Client: How does a nanobody grip exposed strands and loops where acidic side chains sit among small polar and hydrophobic ones? My target is a STAS domain-containing protein from Actinomycetota.

Target: MSLRVSTQEIGRHLVLAFDGALDLSSLPRFSDALTKHLRPSMSAVLDLDGITVLDDAAVGILLGVAARRRDAGDPLAVVCTNPDIIDRLRRMGVGAGVPIVSSVLDIASP

Starting nanobody: QVQLVESGGGLVQAEGSLRLSCLVSGDDFDNARLGWYRQAPGKQREFVARINGDDFKTYADSVRGRFTISKDNSKKTLYLQMGSLQPEDTAVYYCRLLGRGDYWGQGTQVTVSS

The two are predicted to dock like this:
């Protein structure tokens, strides 16, 4: 299953929605999407609710982006309701510094 | 609150066709990310098809070319047109709203006889 990326503004958040597999074959597409669409001084949301496979390498990329955005004071959050994906994200360290919520609507505006 | 109600399931012969509907109540249907999933007896629920707010469509490999996802914004209804049905397509089919909470329909049974 390939990775599809779409973008949408909801409220004051830029939402990047990912559908499919975040695995070794899709890492370049994932990384390129983050580089292309994430802007400074804007709240960003990574919507992973459409992800069926999550490789540790993709979580590493997410954590790196989150760290750089945290240093810049630019909020980043994750939307996901799949408990297996959420568990993997939390085991890898997502959740402590990057909120994981069930809806983009639960994310406070900056 | 969002509610999703599926309809259109039933018994159909192999190679037949069926159209599923999902009525979605709630905000902002036009921009919603909506999908169809299915669960066969003894198996985990699996992805079937998804349509994003920009009308981009994604299909599982097992249904590509046979199933078509669509929506009607004025009727707030998601559709799944299923063609060339095989017994392996027998499952409970669920519609889902993504990105805005854990919202699923109740499911509708599709049974394909040989």

Consultant: It must compensate charged groups for the water they lose while fitting a shallow surface. Every structure and binding effect here is computed, not measured. Numbering is sequential along each chain, not an antibody scheme.

Initially, binder Arg33 and Arg50 pair with target Asp19, and binder Arg96 with target Asp49. The CDR3 backbone hydrogen-bonds to target Ser102 and Val104. Each variant is made from the incumbent, the best design so far, and compared with it.

Client: What does R33K do in CDR1?

Consultant: It ranks worse. Arg33 rests on target Ala17 and forms salt bridges with Asp19 and Asp47. Lysine keeps the charge but may span those acids less well, though the variant has no reliable pose to check.

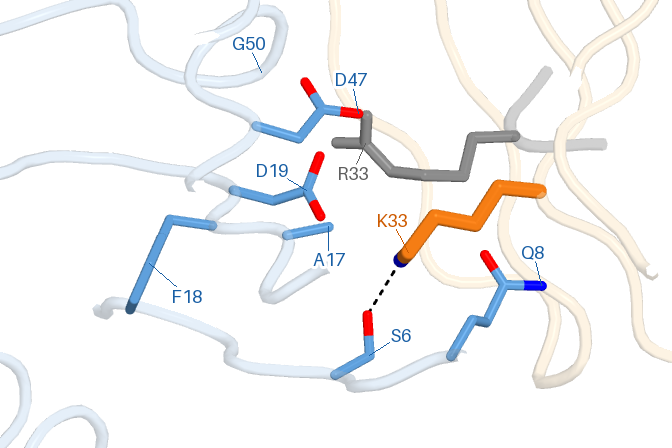
R33K near target Ala17, Asp19 and Asp47, with the old side chain gray, the new orange and target residues blue. Here and below, any dashes link polar atoms that lie close in one sampled model; the text follows the consensus of the predictions, so the two can differ.

Client: And G99D, in CDR3?

Consultant: It is predicted to diminish binding. Gly99's backbone hydrogen-bonds to target Asp49 and Val104. Aspartate's placement is uncertain, but it could bring unwelcome negative charge near the target's acids.

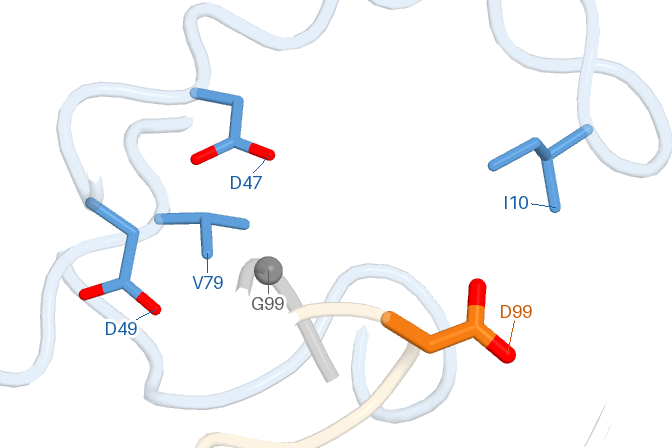
G99D laid onto the earlier pose, near target Asp47 and Asp49.

Client: What about R50S with F56M, in CDR2?

Consultant: The pair ranks worse. It removes Arg50's salt bridge to target Asp19 and the ring that lies against target Arg4. With no dependable pose, neither replacement can be singled out.

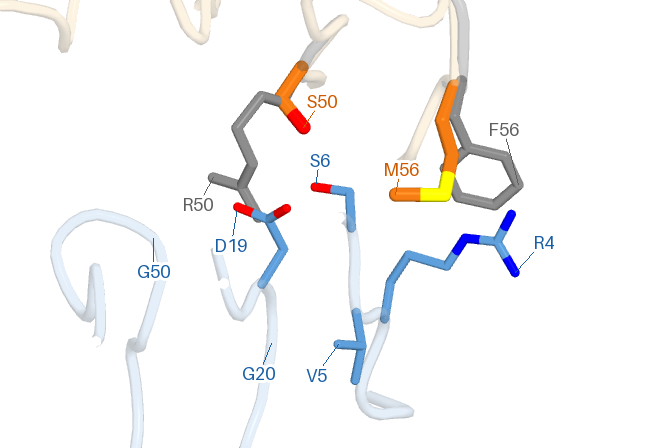
R50S and F56M laid onto the earlier pose, near target Arg4 and Asp19.

Client: How does R100Y fare?

Consultant: Predicted binding diminishes. Arg100 in CDR3 only grazes target Ile10, Ser102 and Ser103, and tyrosine's position is unresolved, so the contacts don't explain this.

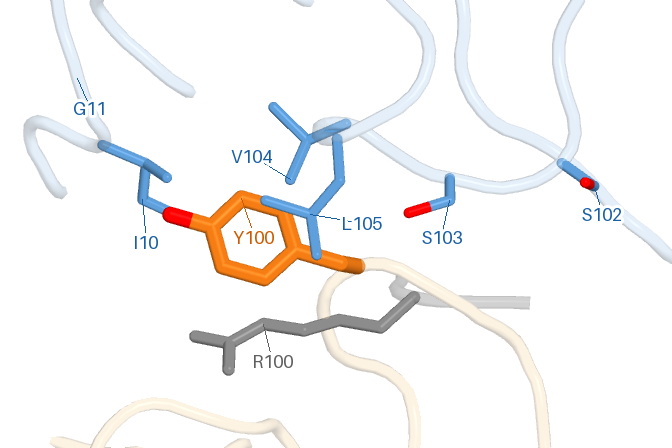
R100Y laid onto the earlier pose, near target Ile10, Ser102 and Ser103.

Client: Suppose we combine R33M, G99N and D102Q?

Consultant: The ranking stays about level, and the starting design remains the incumbent. Methionine cannot make Arg33's salt bridges, while the other replacements alter Gly99 and Asp102, which touches target Thr81. Effects may cancel, but no trustworthy pose shows how.

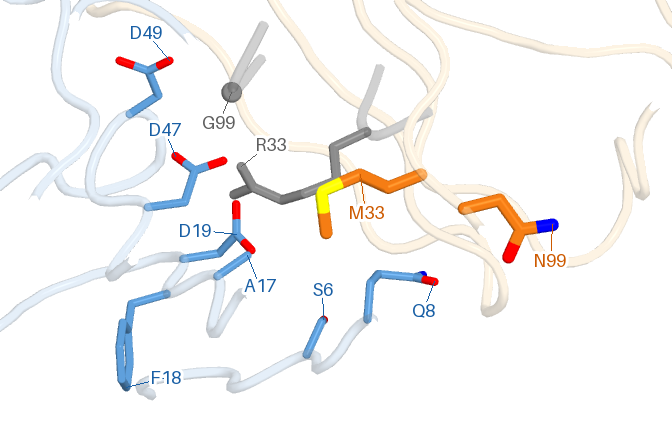
R33M and G99N near target Asp19, Asp47 and Asp49.

Client: And N52T, Y59F and D102A?

Consultant: This variant ranks better and becomes the incumbent. In CDR2, Thr52 packs against target Asp19 where asparagine made a hydrogen bond, and position 59 has no lasting target contact either way. Ala102 just brushes target Thr81. Binder Phe47, Arg50 and Arg100 gain packing with target Thr52, Gly50 and Val104, respectively. Shedding an acid may suit this acidic site, but credit belongs to the set.

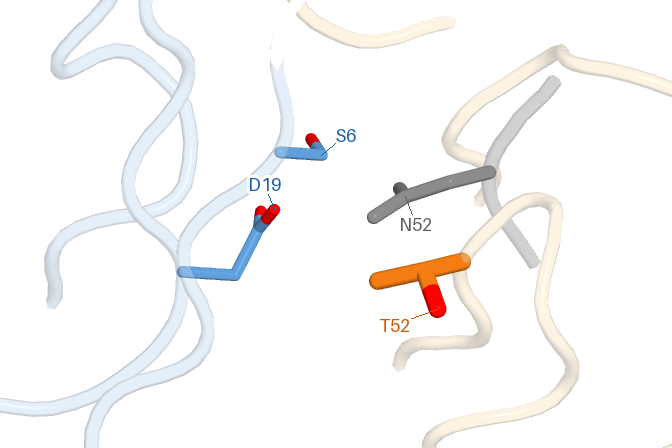
N52T near target Ser6 and Asp19.

Client: What happens with F56W and L98A?

Consultant: Together they rank far worse. Phe56 lies against target Ser2 and Arg4, while Leu98 in CDR3 lightly touches Asp19, Asp49 and Gly50. One side chain grows and the other shrinks, and this poorly defined complex cannot apportion the effect.

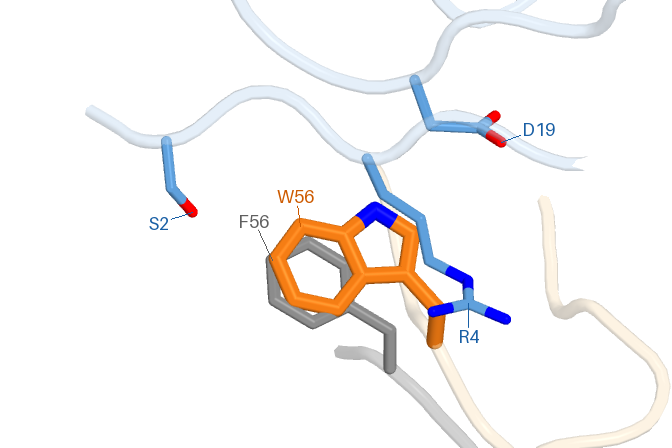
F56W near target Ser2, Arg4 and Asp19.

Client: How about A102M?

Consultant: It is predicted to diminish binding sharply. Ala102 sits at the edge of target Thr81. Methionine may fit badly there, though no firm pose confirms a clash.

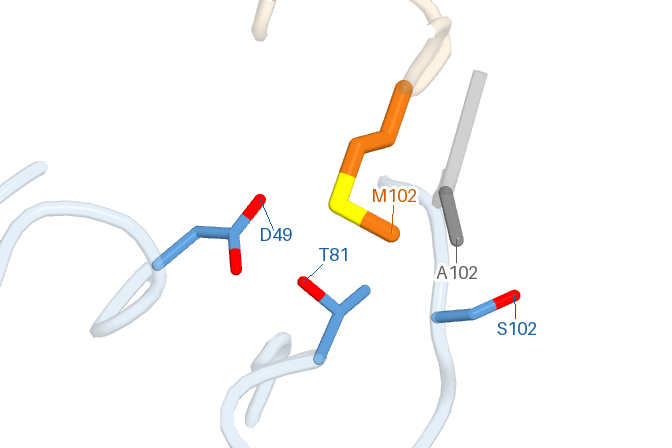
A102M laid onto the earlier pose, near target Thr81.

Client: And F56W alone?

Consultant: It is predicted to boost binding and is carried forward. Tryptophan keeps the contacts with target Ser2 and Arg4 and extends to Asp19, while binder Ala102 settles against Thr81. The broader ring plausibly covers more surface. This also implicates L98A in the earlier pair, at least alongside tryptophan.

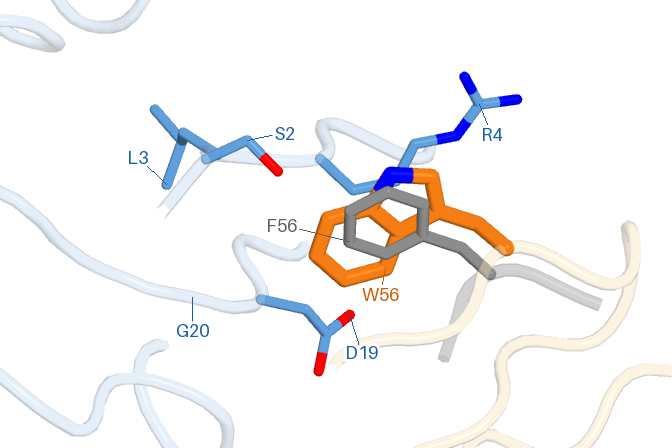
F56W near target Ser2, Arg4 and Asp19.

Client: What of W56F, L98T and G99D?

Consultant: That combination ranks far worse, with no credible pose. It shrinks the ring over target Arg4, shortens the side chain against Asp49 and adds an acid nearby. Earlier comparisons disfavor both Phe56 and Asp99, so threonine's share is unknown.

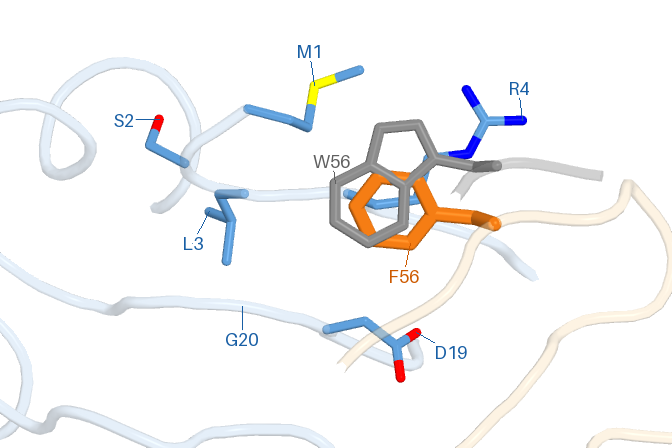
W56F near target Ser2, Arg4 and Asp19.

Client: What do R50N and L98H do?

Consultant: They are predicted to boost binding, giving a new incumbent. Asn50 hydrogen-bonds to target Asp19, replacing arginine's salt bridge and its contacts with Gly50. His98 retains leucine's packing against target Asp49 and adds Gly50. Binder Arg33 now also packs against Asp19, and Trp56 reaches Leu3 and Gly20. The surfaces may nest more closely, though neither replacement is isolated.

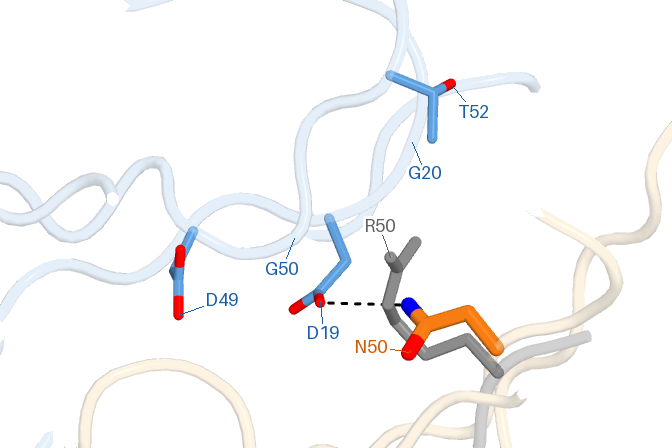
R50N near target Asp19, Gly20 and Gly50.

Client: And R96S, in CDR3?

Consultant: It ranks far worse. Arg96 makes a salt bridge with target Asp49 and a hydrogen bond to Thr81. Serine is not confidently placed, but being short and neutral it probably replaces neither.

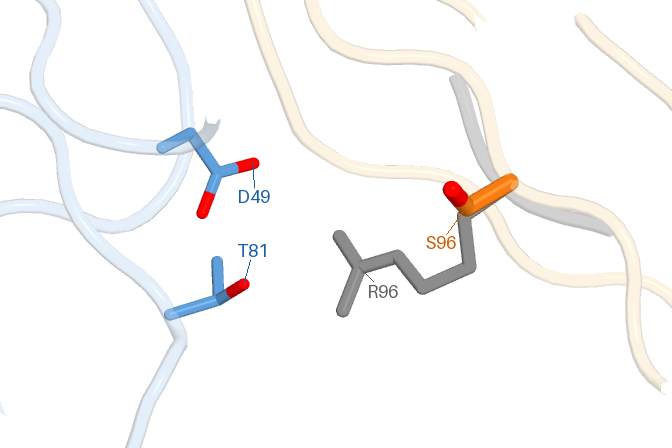
R96S laid onto the earlier pose, near target Asp49 and Thr81.

Client: How do T52S, W56F and G99L fare?

Consultant: Predicted binding diminishes greatly. The set trims Thr52 beside target Asp19, reduces Trp56's broad ring and adds bulk where the binder's backbone meets Val104. The new contacts are unresolved, and any of these could contribute.

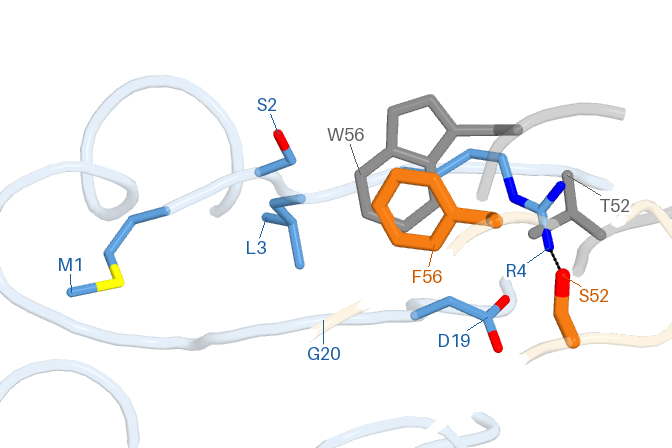
T52S and W56F near target Arg4, Asp19 and Gly20.

Client: What about R33E, L97M and G101T?

Consultant: This variant ranks far worse. Glutamate reverses the charge facing target Asp19 and Asp47, so repulsion is plausible. But Leu97, which skims Asp49, and Gly101, whose backbone bonds to Ser102, change too, and no clear pose separates the causes.

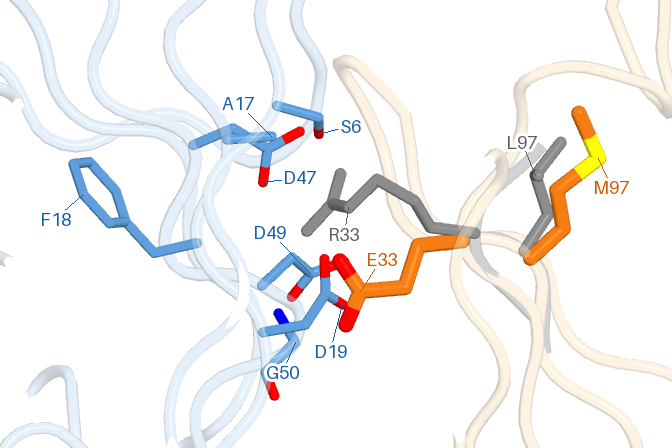
R33E and L97M laid onto the earlier pose, near target Asp19, Asp47 and Asp49.

Client: And G101P?

Consultant: It is predicted to diminish binding steeply. Proline lacks a backbone NH and stiffens the loop, either of which could disrupt Gly101's pairing with target Ser102. The pose is too uncertain to tell.

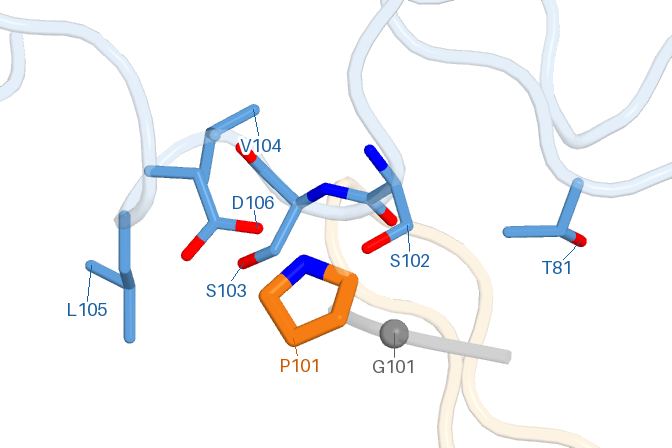
G101P laid onto the earlier pose, near target Ser102 and Val104.

Client: What does G101L do?

Consultant: It ranks worse. The backbone hydrogen bond to target Ser102 disappears, and leucine only grazes Thr81 and Ser102. Binder Trp56 loses its packing with Gly20, and Ala102 with Thr81. Glycine probably allows a close approach that bulkier residues hinder.

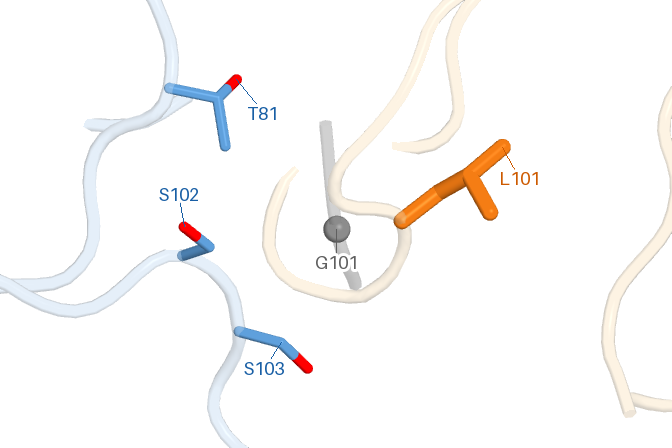
G101L near target Thr81, Ser102 and Ser103.

Client: Which design leads overall?

Consultant: The one carrying R50N, N52T, F56W, Y59F, L98H and D102A. It ranks far better than the start, and its predicted interface is moderately confident.

Final nanobody: QVQLVESGGGLVQAEGSLRLSCLVSGDDFDNARLGWYRQAPGKQREFVANITGDDWKTFADSVRGRFTISKDNSKKTLYLQMGSLQPEDTAVYYCRLHGRGAYWGQGTQVTVSS

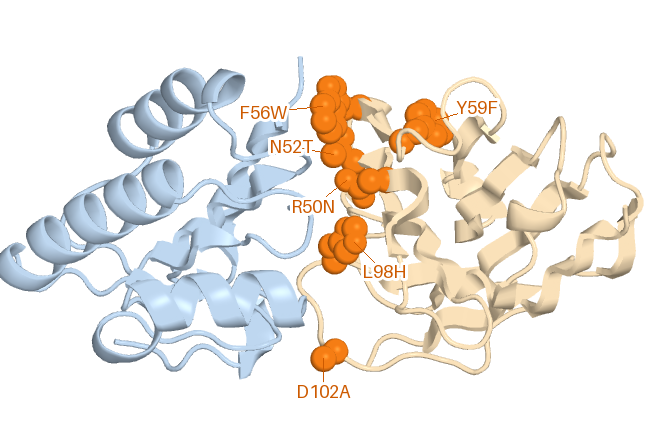
The final complex, target pale blue and binder pale orange, with side chains that differ from the start as orange spheres.

Client: So what does this target want?

Consultant: The predictions favor arginine at binder positions 33 and 96, facing target Asp19, Asp47 and Asp49, and tryptophan at 56, covering Ser2 through Arg4 plus Asp19 and Gly20. Asn50 and Thr52 suit target Asp19, and His98 suits Asp49 and Gly50, although each is supported only in combination. Binder Asp28 and Asp54 also meet target Gln8 and Arg4.

In CDR3, they favor glycines at 99 and 101 for backbone pairing, Arg100 against target Val104 and Leu105, and a small residue at 102. They discourage acids facing the target's aspartates, shortening Arg96, alanine at 98, proline or leucine at 101, and methionine at 102.